# Nanobody mutations against CTP--molybdopterin cytidylyltransferase

The target is CTP--molybdopterin cytidylyltransferase from Rhodobacterales.

Target sequence: MSQTAILLLAAGASRRMRGRDKLLEPMGDRPLLRERAETCLRAGAGLTVAVLPPDTPARQSALDGLEIRIVVARDAGLGMAASIRAGIRALPPQVEAALLVLADMPELTSADLAAVLNAHDPTKPRICRGTAEDGRPGHPVLFPARLFPRLLELDGDEGARSLIEAERGNTRAVPLPGRRALTDLDTPEDWARWRKHHTL

Starting nanobody, numbered sequentially along the chain: QVQLVESGGGVVQPGRSLRLSCAASGFTGIVVYEGWYRQAPGKQRELVASIDLRNDPTNYADSVKGRFTISRDNSKNTMYLQMNSLKPEDTAVYYCAKWVWENGGFTKYWGQGTQVTVSS

Backbone model:
């Protein structure tokens, strides 16, 4: 039985939020992290894993009651690579592909995540990557299981960039509406701008 | 005890070939991924080739595509790396490794390494 997984990457520090945890900022009636986790669960993968940093009980509480596996990235301060390694390490052998979803990208919908998941072809397993409407590469990014040994060896702050570059020519683009594949919320100014346009 | 033992390293001239072997024993979990890694002096260890044992797709670093081939002999529980058209930049200690699913997660086991030196 083929199975896909979503890795919700939520281990990043909120260093540019001036002491606030960006993943706990309100998104309507709930924290961003919870809203993003619920979006992942509605996308229909066989498994959803949230990767959290150590010692963040508020992030863990935001996920209470959801059918989501929590994994702690003990060395998350070393960058995105540590979070990806921790998430991939926890995926059982029946998982054939993993969709990496960044928790600070609020515009991606369950339909967007499902579109990238559905681009996976088990007979020709390739990276599948969300793009803006104009073709600019973005998120989310799906990795087939044949690349998991490479993801398990990632290092540094750049995440999977070198691996995606090495797979150029063997990557499937998935156009998503507008700029939602590119939009993240990193600073209080980003949040203020975003809320102004989205009535939150 | 889990053991991975590499063999087949040596000193060769550029353009020649070597075949590395990795004999394995003592595993009790499910081996899911196998691979060859290398570490050149002063460099980080890098993945060179891997195989997903569930349906046998392989993956290669760009620097070795077309020159190196990973393979297995299941009856001998042995993995191989055929290294053709060797270049001085292939000089490194080569390690085999296995990723074993156990206790709800993957554990990586390493061999001791075998030296490959390509000298002009």
């Amino acid at each position: 039985m083929s199975q896909t997984a979503i890795l919700l990457l939520a281990a990043g520090a909120s260093r540019r939020m001036r002491g606030r945890d960006k993943l706990l900022e309100p998104m309507g009636d709930r924290p961003l992290l919870r809203e993003r986790a619920e979006t992942c669960l509605r996308a229909g993968a066989g498994l959803t894993v949230a990767v959290l940093p150590p010692d963040t009980p508020a992030r863990q509480s935001a996920l209470d009651g959801l059918e989501i596996r929590i994994v702690v990235a003990r060395d998350a301060g070393l960058g995105m690579a540590a979070s990806i390694r921790a998430g991939i390490r926890a995926l059982p052998p029946q998982v054939e592909a993993a969709l990496l979803v960044l928790a600070d990208m609020p515009e991606l919908t369950s339909a967007d995540l499902a579109a990238v998941l559905n681009a996976h072809d088990p007979t020709k397993p390739r990276i599948c990557r969300g793009t803006a409407e104009d073709g600019r590469p973005g998120h989310p990014v799906l990795f087939p299981a044949r690349l998991f040994p490479r993801l398990l060896e990632l290092d540094g702050d750049e995440g999977a960039r070198s691996l995606i570059e090495a797979e150029r020519g063997n990557t499937r683009a998935v156009p998503l509406p507008g700029r939602r594949a590119l939009t993240d919320l990193d600073t209080p100014e980003d949040w203020a701008r975003w809320r102004k346009h989205h009535t939150l | 005890q889990v053991q991975l033992v590499e063999s087949g390293g040596g000193v060769v001239q550029p353009g020649r070939s070597l075949r590395l072997s990795c004999a394995a024993s003592g595993f009790t979990g499910i081996v899911v991924y196998e691979g060859w890694y290398r570490q050149a002096p002063g460099k980080q260890r890098e993945l060179v080739a891997s195989i997903d044992l569930r349906n046998d797709p392989t993956n290669y670093a760009d620097s070795v595509k077309g020159r190196f081939t990973i393979s297995r002999d299941n009856s001998k529980n042995t993995m191989y790396l055929q290294m053709n058209s060797l270049k001085p930049e292939d000089t490194a200690v080569y390690y085999c490794a296995k990723w074993v699913w156990e206790n709800g997660g993957f554990t990586k086991y390493w061999g001791q390494g075998t030296q490959v030196t390509v000298s002009s």

All structures and binding outcomes here come from prediction rather than measurement.

## 1. Y33I + K108Q

The Y33I + K108Q form is predicted to perform worse than the starting nanobody, which remains the parent sequence, the best design so far. In the parent, binder Y33 in CDR1 rests against target F148 and P149, while binder K108 in CDR3 forms a salt bridge with target E153. The mutant cannot be placed reliably on the target. Losing the aromatic ring, the positive charge or both could be responsible.

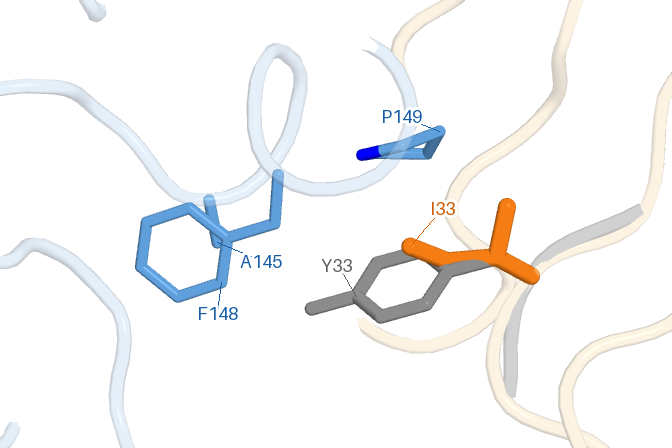
Y33I laid onto the parent's pose, with the old side chain gray, the new one orange and target A145, F148 and P149 blue. Each close-up shows one of several predicted models, with close polar atoms joined by dashes; a bond that most other predictions lack is treated as absent in the text.

## 2. W99Y + F106Y

In silico, W99Y + F106Y should raise affinity, and this mutant becomes the parent sequence. In CDR3, Y99 keeps the tryptophan's contact with target L152, adds packing on target P149 and hydrogen-bonds to target E153. Binder Y106 retains the phenylalanine's packing and backbone hydrogen bond with target R89, and its hydroxyl reaches the backbone of target L91.

Elsewhere, binder Y33 gains a hydrogen bond to the backbone of target A145, and binder N59 gains one to target R146. The added polar contacts may explain the gain, but neither mutation can be credited alone.

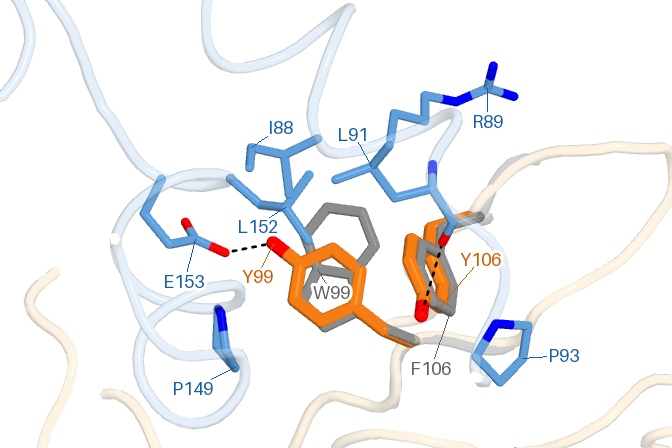
W99Y and F106Y with target R89, L91, P149, L152 and E153.

## 3. Y33F

Mutant Y33F behaves in the model as a weaker binder and is set aside. Phenylalanine still lies against target F148 and P149 and also packs on target A145, but it has no hydroxyl to bond to the A145 backbone. Binder N59 also loses a hydrogen bond to the backbone of target R146. These missing bonds probably account for the decline.

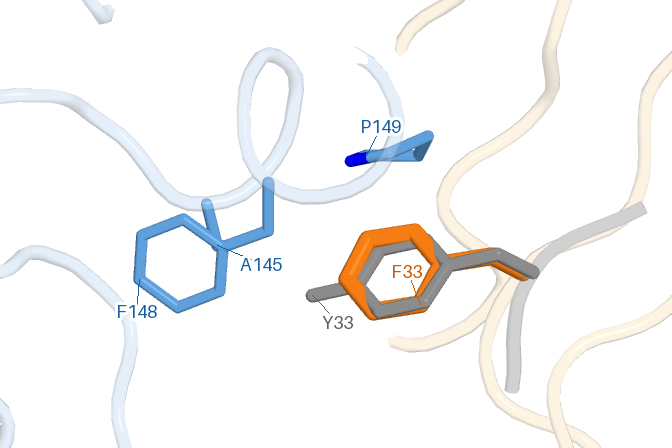
Y33F beside target A145, F148 and P149.

## 4. Y106W

The Y106W form is predicted to perform far worse than the parent sequence. Binder Y106 engages target R89 and L91, whereas the tryptophan mutant has no dependable binding pose. Aromatic character alone is apparently insufficient. The larger ring may not fit where the two backbones approach closely enough to hydrogen-bond.

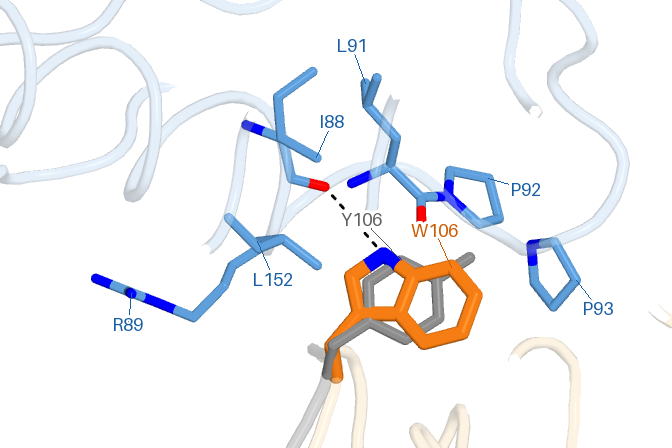
Y106W among target I88, R89, L91 and L152.

## 5. V32R + Y33F

In silico, V32R + Y33F should raise affinity greatly, and both mutations are carried forward. Binder V32 only packs against target P93. Arginine keeps that contact and adds hydrogen bonds to the backbone of target P93 and V95, a role suited to its long reach and several donor groups. Binder F33 stays on target F148 and P149 but gives up the bond to target A145.

Nearby, binder I30 now touches target P93, and binder R54 trades its bond to that proline's backbone for a salt bridge with target E96. Binder N59 shifts its hydrogen bonding from target R146 to R150. Because Y33F alone is unfavorable in the same parent, the gain points to V32R.

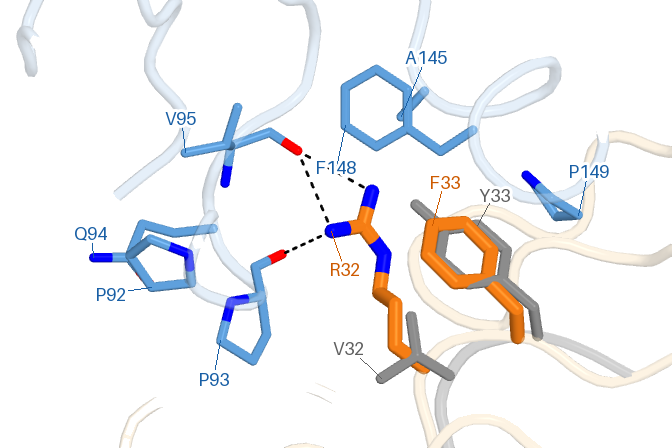
V32R and Y33F with target P93, V95, A145, F148 and P149.

## 6. Y106D + K108Y

Mutant Y106D + K108Y is modelled as a severely compromised binder, so the parent sequence stands. No trustworthy complex emerges. Aspartate removes the ring that lies against target R89, and tyrosine at binder position 108 removes the charge paired with target E153. Either loss could unsettle CDR3.

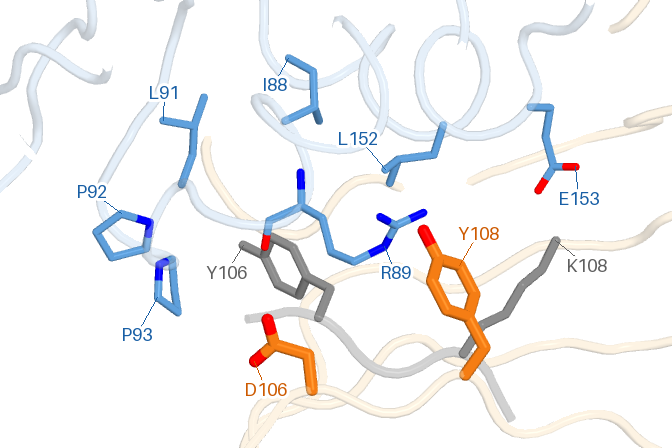
Y106D and K108Y laid onto the parent's pose near target R89, L91 and E153.

## 7. W101V + G104S

Against the target, the W101V + G104S form is expected to perform far worse than the parent sequence, and its position is uncertain. Binder W101 in CDR3 spans target A90, L91, P92 and P93, more surface than valine is likely to cover. Binder G104 hydrogen-bonds through its backbone to target R69, perhaps in a conformation less accessible to serine. The two effects cannot be separated.

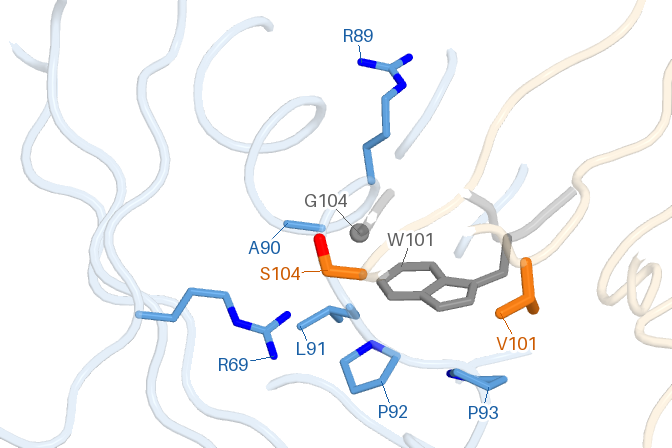
W101V and G104S with target R69 and the stretch from R89 to P93.

## 8. W101R + Y106M

In silico, W101R + Y106M should lower affinity sharply. The parent's two rings together cover the target from R89 to P93, and the mutant yields no convincing pose. Arginine and methionine are long but flexible, so they may be poor substitutes for flat, rigid packing surfaces.

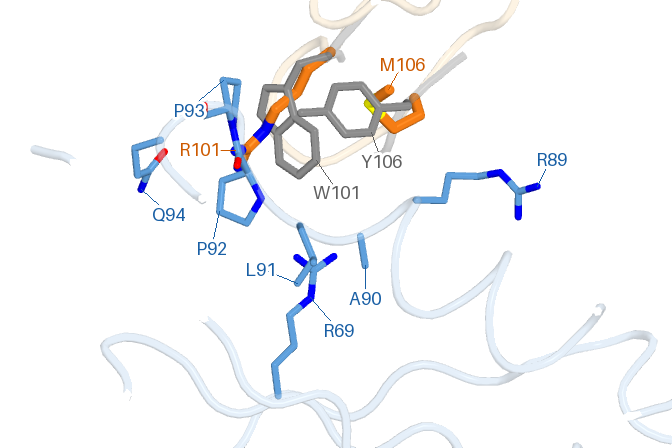
W101R and Y106M laid onto the parent's pose beside target R69 and R89 through Q94.

## 9. I30E + F33Y

Mutant I30E + F33Y behaves in the model as a much weaker binder and is dropped. In CDR1, E30 touches target P93 as isoleucine does, and Y33 recovers its bond to the backbone of target A145. Target E96 gains a salt bridge with binder R32 and a hydrogen bond with binder N55.

However, binder R32 stops packing on target P93, and binder N59 and Y106 lose their hydrogen bonds to target R150 and L91, respectively. The new polar contacts seem not to repay these losses, though the responsible mutation is not isolated.

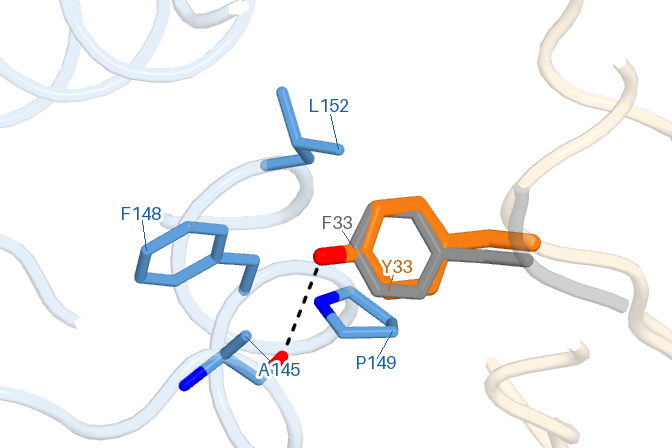
F33Y beside target A145, F148, P149 and L152.

## 10. F33K

The F33K form is predicted to perform far worse than the parent sequence. Binder F33 sits against target F148 and P149, while the lysine mutant finds no reliable placement. A charged side chain is probably costly to bury against this nonpolar pair.

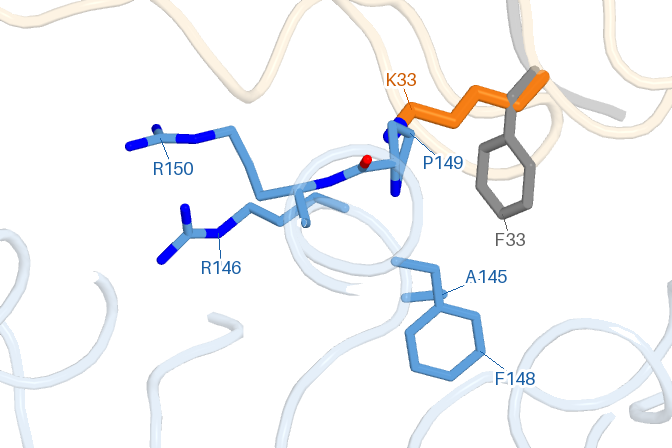
F33K laid onto the parent's pose near target A145, F148, P149 and R150.

## 11. R32I

In silico, R32I should lower affinity greatly, and the model cannot settle on a bound arrangement. An isoleucine side chain cannot donate the hydrogen bonds that binder R32 makes to the backbone of target P93 and V95. This single mutation supports the inference that those bonds help anchor CDR1.

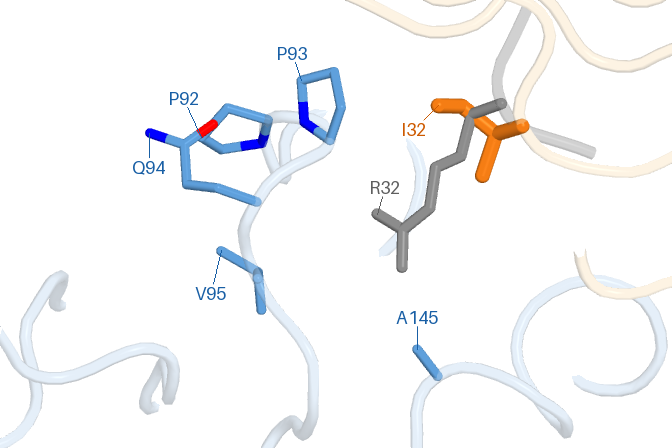
R32I with target P92, P93, Q94 and V95.

## 12. R32I + F33Y

Mutant R32I + F33Y is modelled as a far poorer binder than the parent sequence. Binder I32 packs on target P93 but lacks arginine's hydrogen bonds, while binder Y33 adds its bond to the backbone of target A145. Binder R54 leaves target E96 for P93, and binder I30 loses contact with that proline. The tyrosine hydroxyl apparently cannot make up for the missing arginine.

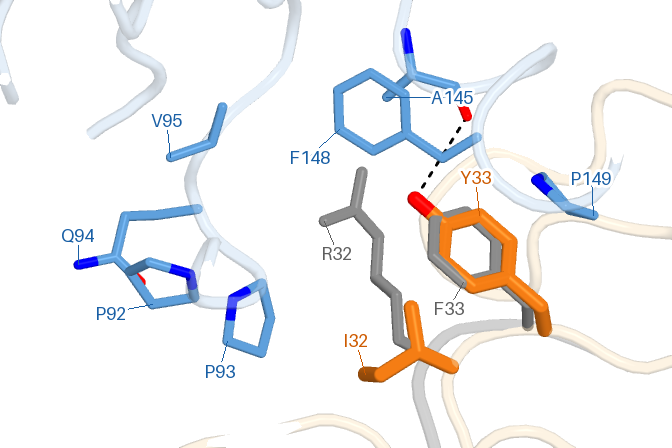
R32I and F33Y with target P93, V95, A145, F148 and P149.

## 13. Y99W

The Y99W form is predicted to perform better than the parent sequence and replaces it. Tryptophan keeps the packing on target L152 but loses tyrosine's hydrogen bond to target E153, and binder N59 no longer packs on target R150. The contacts do not explain the gain, although a larger nonpolar ring may suit the leucine. The result hints that F106Y drives the improvement in mutant 2, but the surrounding sequence differs.

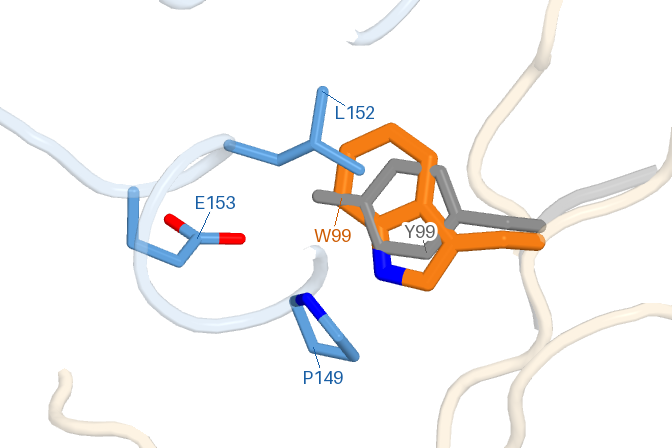
Y99W beside target P149, L152 and E153.

## 14. R54W + G104E

In silico, R54W + G104E should lower affinity, so neither mutation is kept. In the current parent, R54 in CDR2 lies against target S2 and Q94, whereas tryptophan packs on target P93. Binder E104 preserves the backbone bond to target R69 and adds a salt bridge with it. Binder N59 regains packing on target R150, but binder Y106 loses its bond to target L91. That loss, or the loss of glycine's flexibility, may outweigh the new charge pair.

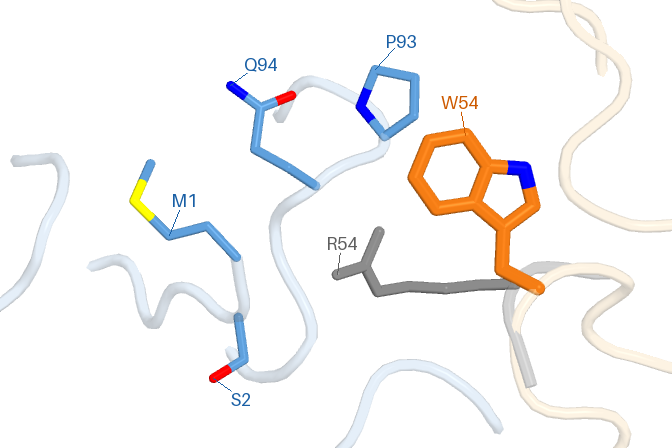
R54W with target M1, S2, P93 and Q94.

## 15. D52N + N103G

Mutant D52N + N103G behaves in the model as a weaker binder than the parent sequence. In CDR2, D52 only grazes target A145 and R146, and asparagine adds just a glancing contact with target E96. Binder position 103 makes no lasting target contact in either form.

Binder R32 gains a salt bridge with target E96, the backbone of binder Y60 bonds to target R150, and binder R54 leaves target S2. These shifts offer no clear reason for the decline.

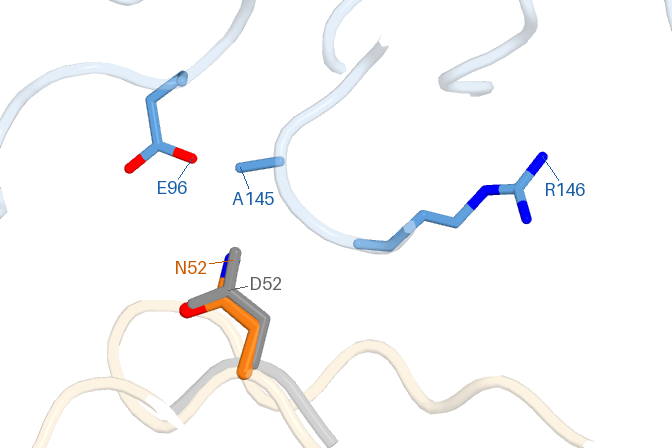
D52N near target E96, A145 and R146.

## 16. I30Y + Y106R

The I30Y + Y106R form is expected to perform far worse than the parent sequence, and its pose is unresolved. Tyrosine adds bulk where binder I30 meets target P93. Arginine replaces the ring lying on target R89 with a like charge, so repulsion is plausible, though crowding at binder position 30 could also contribute.

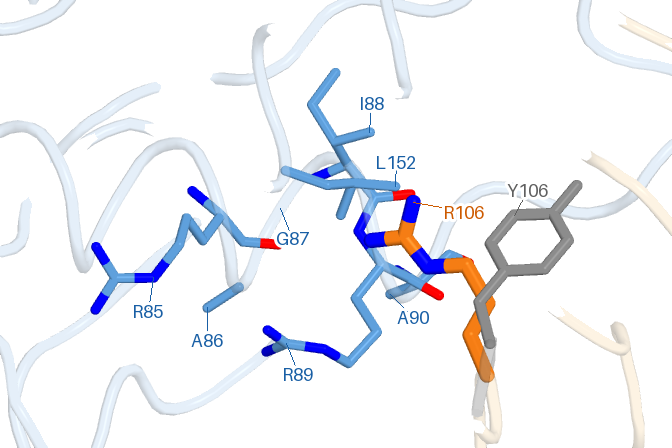
Y106R laid onto the parent's pose beside target R85 through A90 and L152.

## 17. F33I

In silico, F33I should lower affinity sharply. Isoleucine retains contact with target P149 but loses target F148. Binder R32 also loses its packing on target P93 and its bond to target V95, while binder L47 leaves target P149. New contacts from binder R54 to target A145, and from binder W99 to target R89 and E153, do not appear to compensate. The ring probably helps seat its neighbors as well as itself.

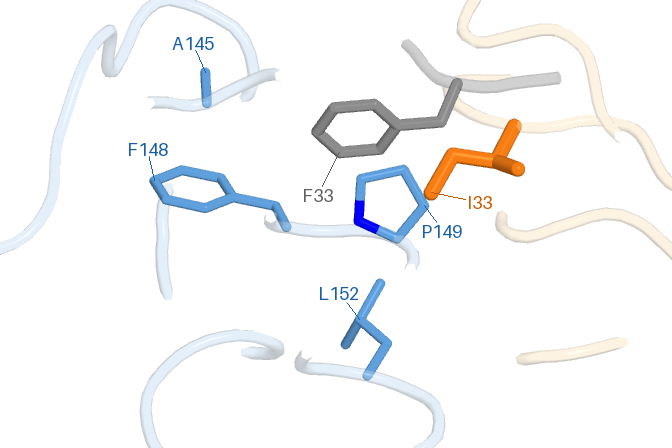
F33I with target A145, F148, P149 and L152.

## 18. F33P + R54S

Mutant F33P + R54S is modelled as a severely compromised binder with no credible pose. Proline removes the aromatic contact with target F148 and P149 and may distort CDR1. Serine is probably too short to reach target S2 and Q94 as binder R54 does. The other mutants at position 33 cast suspicion on F33P, but R54S may share the blame.

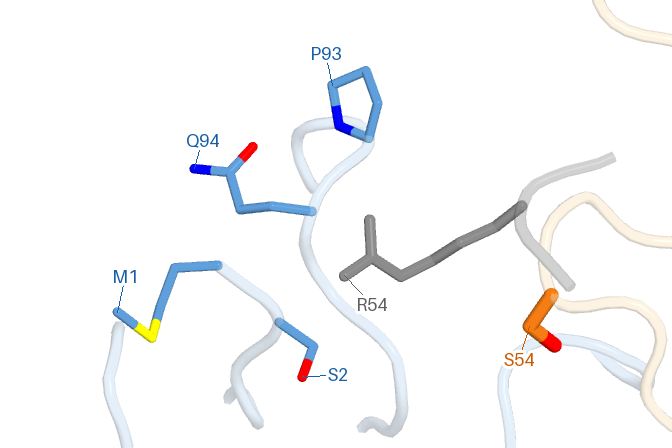
R54S laid onto the parent's pose near target M1, S2, P93 and Q94.

## What the predictions favor

The best design is mutant 13, which carries V32R + Y33F + F106Y relative to the start. It is predicted to bind far better than the starting nanobody, with a confidently modelled interface.

Final sequence: QVQLVESGGGVVQPGRSLRLSCAASGFTGIVRFEGWYRQAPGKQRELVASIDLRNDPTNYADSVKGRFTISRDNSKNTMYLQMNSLKPEDTAVYYCAKWVWENGGYTKYWGQGTQVTVSS

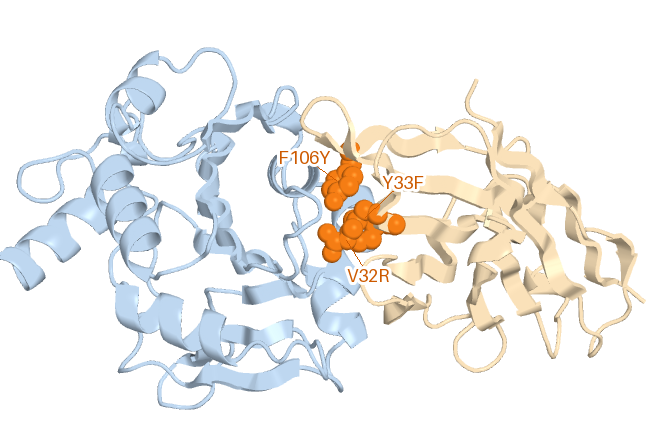
The whole final complex, with the target pale blue, the binder pale orange and the side chains that differ from the start as orange spheres.

Along target R89 to V95, the predictions favor ring packing combined with hydrogen bonds to the target backbone. Arginine at binder position 32 has the clearest support. Binder Y106 supplies both kinds of contact, while binder W101 and I30 add packing, although these last two are only tested alongside other mutations.

Along target F148 to E153, they favor an aromatic ring at binder position 33 and tryptophan over tyrosine at 99. Phenylalanine is not shown to be better than tyrosine at 33, since the only isolated comparison prefers tyrosine. Target E153 is met by a positive charge from binder K108 and a hydrogen bond from framework Y37. Binder L47, S50, P57 and N59 extend the interface across target R146 to R150.

The predictions disfavor isoleucine at binder position 32, nonaromatic residues at 33 and tryptophan at 106. Every pair of mutations that removes the ring at 101 or 106, the glycine at 104 or the charge at 108 also fares worse. Extra salt bridges do not guarantee better predicted binding, so the safer course is to preserve the aromatic packing and the bonds to the target backbone.